Interviewer: A target tryptophan lies at this site, with a nanobody's CDR3 loop resting against it. The target is a cysteine methyltransferase from Solimonas: MGKLQEDFEKIWATIRRVPLGRVATYGQIAAESGFVKRPRLTAQALAHVPPGMEIPWHRIINAQGKSSLPEGSRGNREQLKRLKNEGVKIVKGKIDLEVYRWRPRSLAPLLD

The starting nanobody, numbered sequentially along its chain, is: EVQLVESGGGLVQPGGSLTLSCAASGFISSDSAMAWYRQAPGKKRELVAGIIFDFPPLYMDSVKGRFTISRDNAKNSVYLQMNSLRAEDTAVYYCATGSGPGPLSSPEFFDLWGQGTLVTVSS

How do they meet?

Designer: CDR2 lies along the target helix bearing R40, Q44 and H48, while CDR3 reaches target A47, W57 and R74. Every structure and outcome here is a computer prediction, judged at the interface, rather than a measurement.

Interviewer: Take F55→N with F110→W. Binder F55 rests on target A43, Q44 and H48, and F110's backbone hydrogen-bonds to target R74.

Designer: The pair is predicted to diminish binding sharply, leaving no reliable placement. Losing the ring at 55 may matter, but neither replacement is isolated.

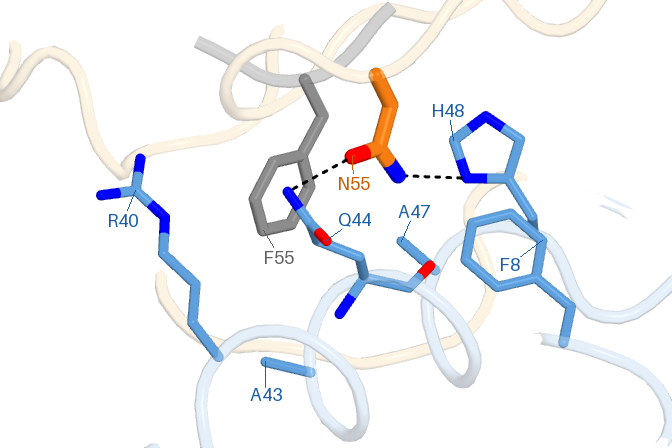
F55→N near target A43, Q44 and H48, with the old side chain gray, the new orange and the target blue. Throughout, dashed lines are the polar contacts of just the one model drawn; the discussion ignores those that don't recur across predictions.

Interviewer: What about F110→W with S105→I? Binder S105 hydrogen-bonds to target V49's backbone and touches P51.

Designer: This is expected to be a weaker binder. Position 110 keeps its backbone bond. Isoleucine touches target V49 and P51 but lacks serine's hydroxyl, a plausible cost.

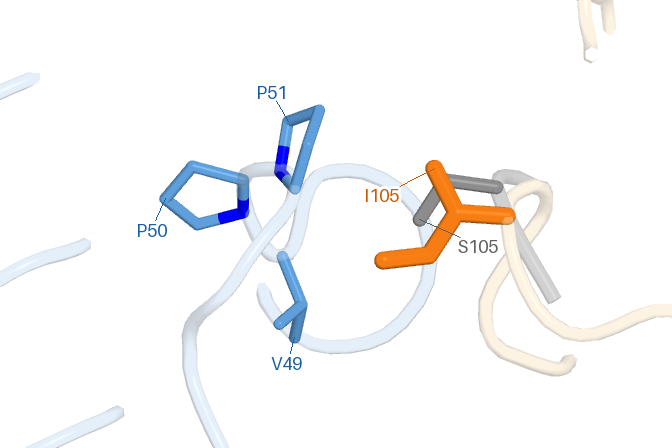
S105→I beside target V49, P50 and P51.

Interviewer: And S105→W with D111→T? Binder D111 contacts target S73 and R74, bonding to the latter's backbone.

Designer: Predicted binding is greatly diminished, and no dependable arrangement emerges. Disturbing two hydrogen bonds at once may be responsible.

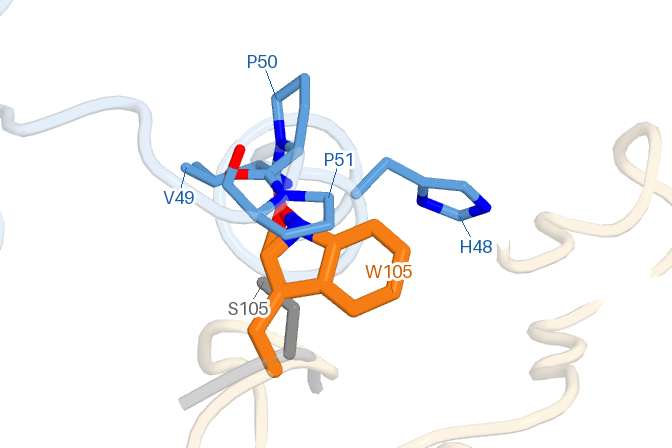
S105→W near target H48, V49 and P51.

Interviewer: Suppose D111→S accompanies E108→Q, where the glutamate only grazes target R74, G75 and R82.

Designer: Expect a much weaker binder, with uncertain placement. Two negative charges vanish near two target arginines, probably reducing attraction.

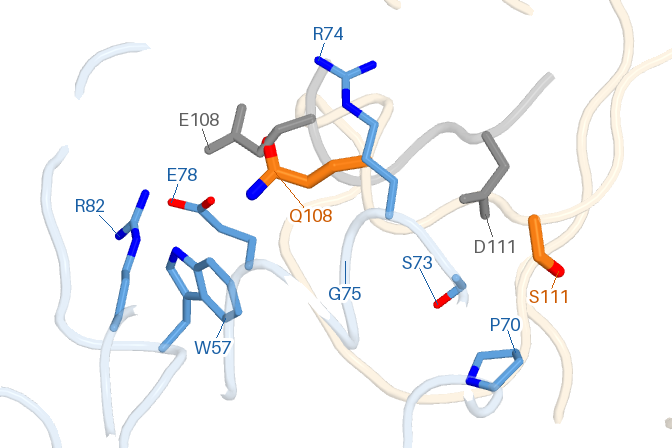
E108→Q and D111→S near target S73, R74 and R82.

Interviewer: How about P57→Q, at a proline brushing target H48, with S105→L beside target V49?

Designer: These are predicted to diminish binding severely, with no trustworthy complex. Leucine cannot make serine's side-chain bond, and removing proline may loosen CDR2.

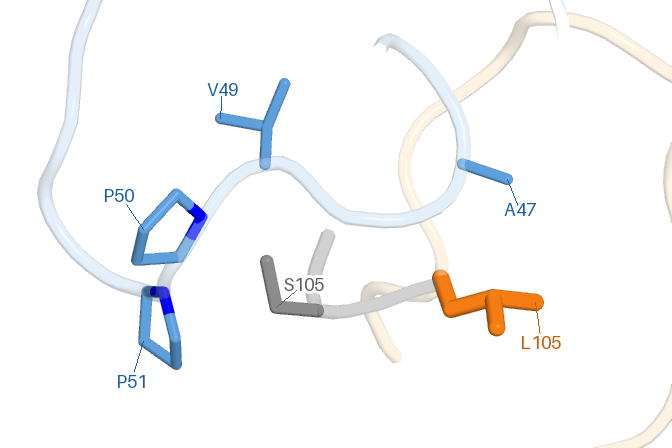
S105→L near target A47, V49 and P51.

Interviewer: Consider P56→Q and L58→N. Binder P56's backbone bonds to target H48, which binder L58 leans against.

Designer: Predicted binding is about level, so the start remains the incumbent. Q56 adds contact with target L4 and N58 bonds to target A47's backbone, while binder F55 loses target H48. These changes may cancel.

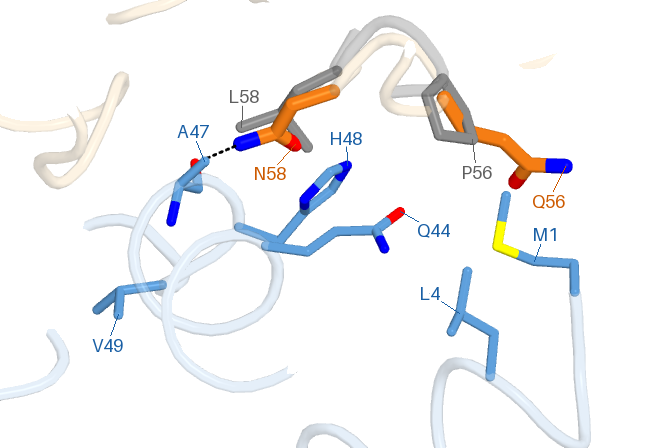
P56→Q and L58→N near target L4, A47 and H48.

Interviewer: What if L58→N comes with E108→R, at the glutamate skirting target R82?

Designer: That is expected to be a weaker binder. Binder N58 and F55 behave as in the previous design, but R108 sits close to target R82, suggesting repulsion.

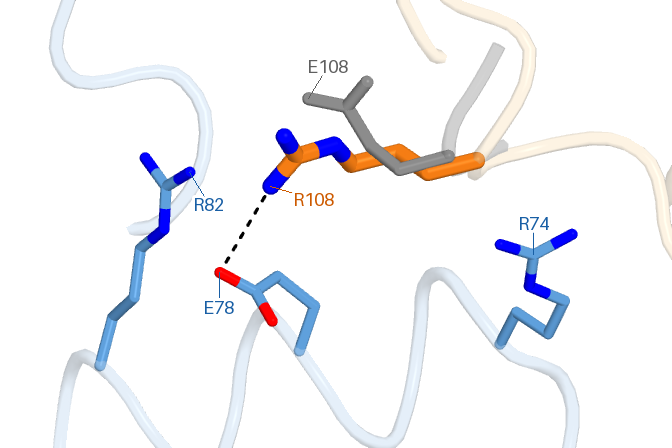
E108→R near target R74, E78 and R82.

Interviewer: And E108→K with P56→S, at the backbone bond to target H48?

Designer: Binding is predicted to stay about the same, and the incumbent stands. Serine keeps that bond. Lysine also nears target R82, but its salt bridge with target E78 may compensate.

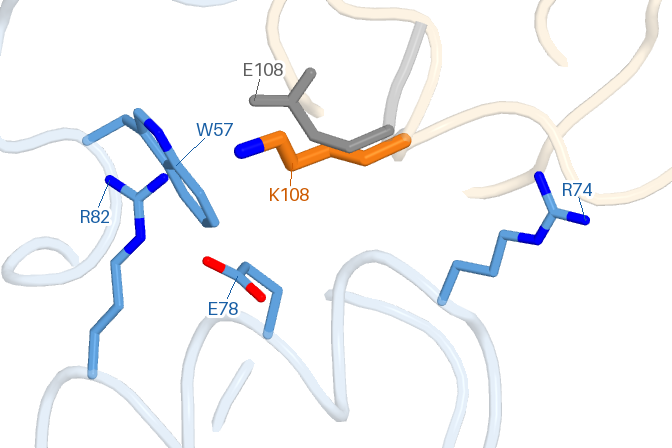
E108→K near target W57, E78 and R82.

Interviewer: Take S99→W and G100→V. Binder S99 touches target P70, and G100 skims target S68, L69 and P70.

Designer: A far weaker binder is expected, without a settled position. The loop may lack room for larger residues, or need glycine's flexibility.

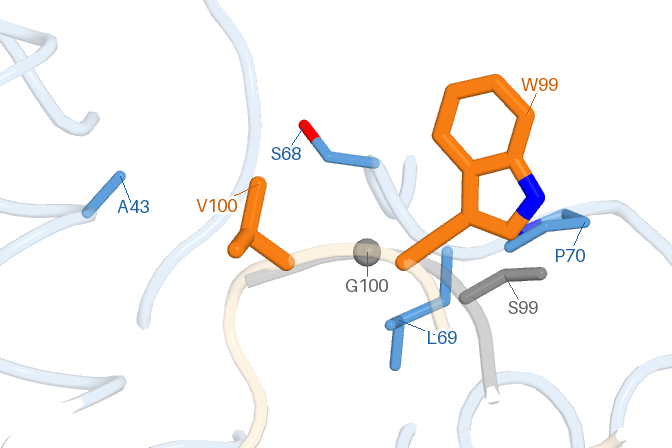
S99→W and G100→V beside target S68, L69 and P70.

Interviewer: What of F55→E, on the target helix, with F109→Y? Binder F109 lies against target W57, L69 and G75.

Designer: They are predicted to diminish binding greatly, and the placement is unreliable. Both add polarity where phenylalanine was packed, which may be costly to bury.

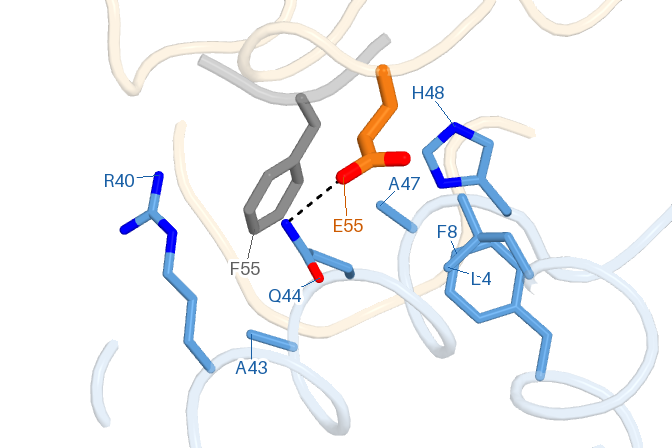
F55→E near target R40, A43, Q44 and H48.

Interviewer: And F55→Y with F109→N, at those same contacts?

Designer: Again, expect a much weaker binder with no reliable fit. Asparagine may suit target W57 poorly, though tyrosine's hydroxyl could also contribute.

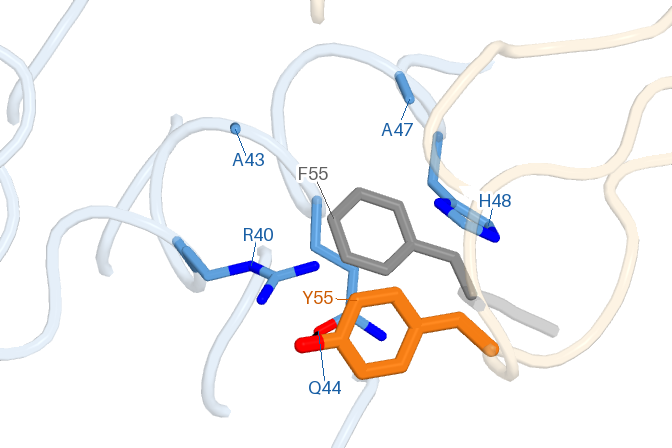
F55→Y near target A43, Q44 and H48.

Interviewer: Suppose A33→S comes with P103→F. Binder A33 has no lasting contact with the target, and P103 touches target V49.

Designer: That is predicted to diminish binding. S33 still makes no lasting contact. F103 reaches target L46, V49, I55 and W57, but binder L104 stops packing against target A47, so the bulky ring may displace its neighbor.

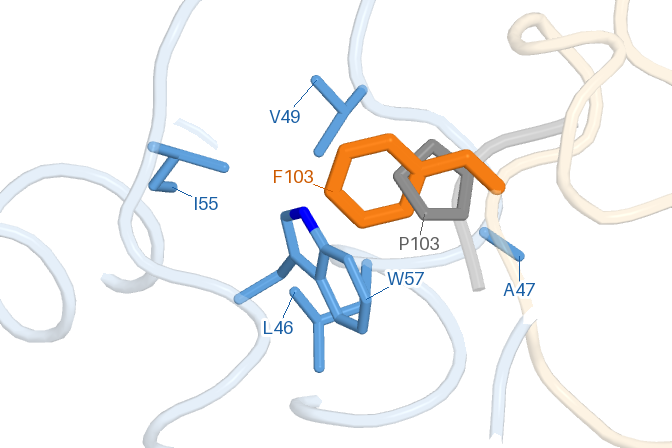
P103→F near target L46, V49, I55 and W57.

Interviewer: How about P56→I, beside target H48, with F109→L, against target W57?

Designer: This design is expected to be a much stronger binder and becomes the incumbent. I56 touches target L4, and its backbone bonds to target Q44 as well as H48. L109 keeps only target W57. Nonpolar packing and the extra bond may explain the gain, but neither replacement earns sole credit.

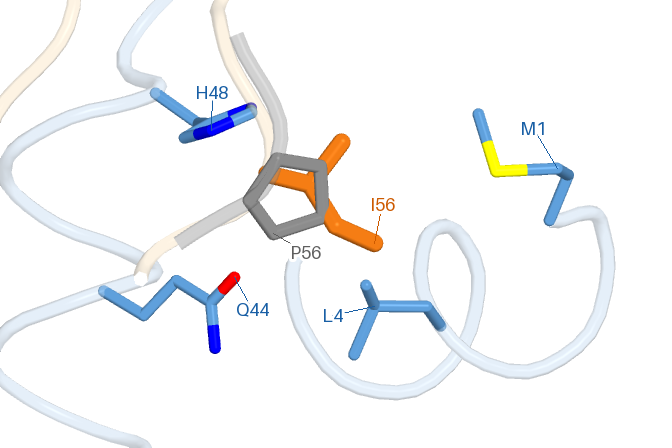
P56→I near target L4, Q44 and H48.

Interviewer: From there, consider F55→Y and L109→K. Binder F55 now touches target A43 and Q44, and L109 touches target W57.

Designer: The pair is predicted to diminish binding steeply, so the incumbent stands. The nanobody shifts, Y55 keeps only target Q44, and K109 merely brushes target A47 and L69. Binder D31 takes over D54's salt bridge to target R40, and binder S105 loses its bond. Polarity at 55 or 109 again seems unwelcome.

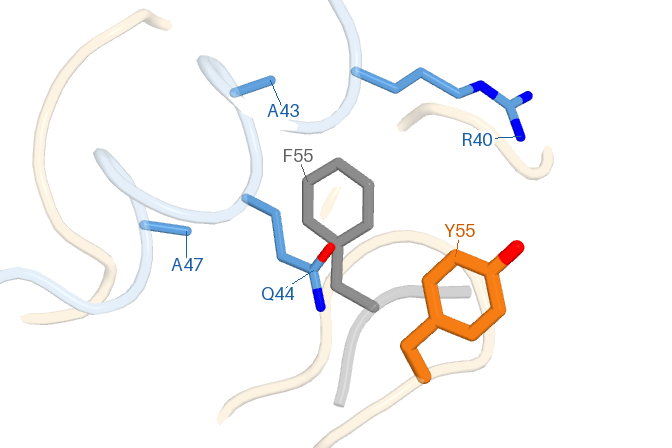
F55→Y near target R40, A43, Q44 and A47.

Interviewer: What about I52→V with S106→R? Binder I52 grazes target A47, and S106 makes no consistent contact.

Designer: They are predicted to boost binding, and both join the incumbent. V52 still grazes target A47, while R106 hydrogen-bonds to target M53's backbone. Binder P101 regains target A43 and binder L109 gains target G75 and E78, though binder P103 leaves target V49. Arginine's reach and the repacking may both help, but the two replacements cannot be separated.

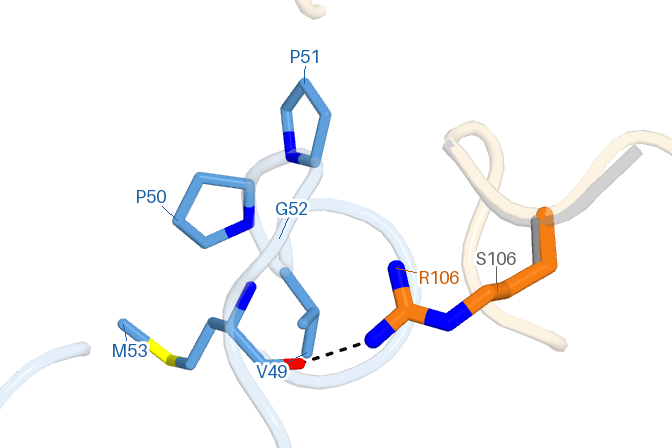
S106→R near target P51, G52 and M53.

Interviewer: And P101→V with G102→I? Binder P101 rests on target A43, while G102 only skims target L46, A47 and L69.

Designer: This is expected to be a stronger binder, and both replacements are kept. V101 touches target A43 and A47, and I102 meets target L69. The added nonpolar packing probably outweighs losing binder E108's salt bridge with target R82 and binder D111's packing against target R74.

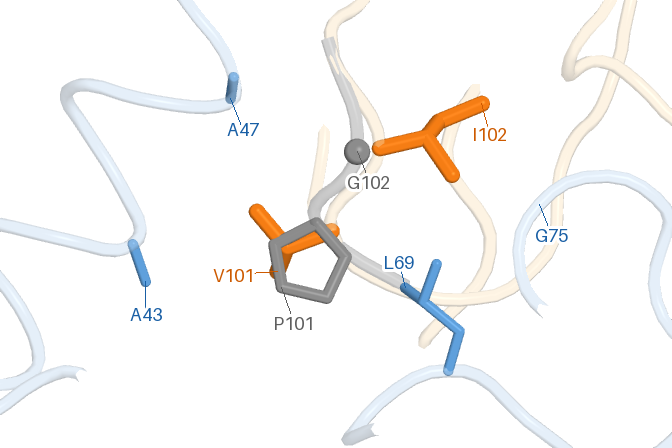
P101→V and G102→I near target A43, A47 and L69.

Interviewer: Which design comes out best overall?

Designer: That last one, carrying I52→V, P56→I, P101→V, G102→I, S106→R and F109→L. It is expected to be a much stronger binder than the start, with a confidently modelled interface. Its sequence is: EVQLVESGGGLVQPGGSLTLSCAASGFISSDSAMAWYRQAPGKKRELVAGIVFDFIPLYMDSVKGRFTISRDNAKNSVYLQMNSLRAEDTAVYYCATGSGVIPLSRPELFDLWGQGTLVTVSS

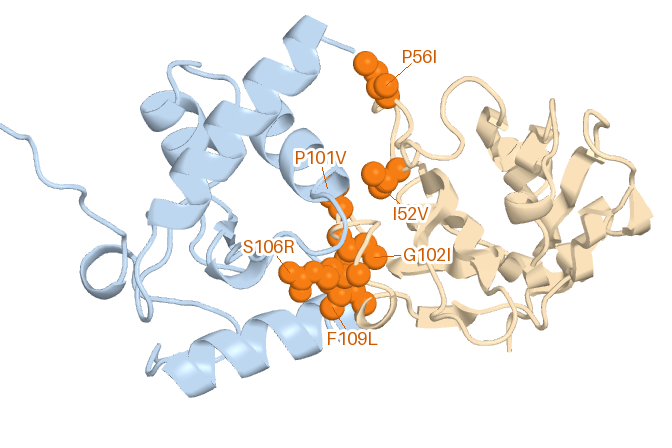
The whole final complex, with the target pale blue, the binder pale orange and the side chains that differ from the start as orange spheres.

Interviewer: So what does this target want from a binder?

Designer: The predictions favor nonpolar packing held by a few polar anchors. In CDR2, that means F55 against target A43 and Q44, I56 against target L4, and L58 against target H48, with D54 pairing with target R40. In CDR3, they favor aliphatic side chains at 101, 102, 104 and 109, covering target A43, A47, L69 and W57. They also favor keeping S105 and D111, which bond to the backbones of target V49 and R74. Binder R106 is less certain, since it ends up near target R82, a like charge.

The replacements come in pairs, so each preference is an inference. With that caution, the predictions favor avoiding polar groups at binder 55 and 109, bulk at 99, 100 and 103, hydrophobic residues at 105, arginine at 108, and loss of the aspartate at 111.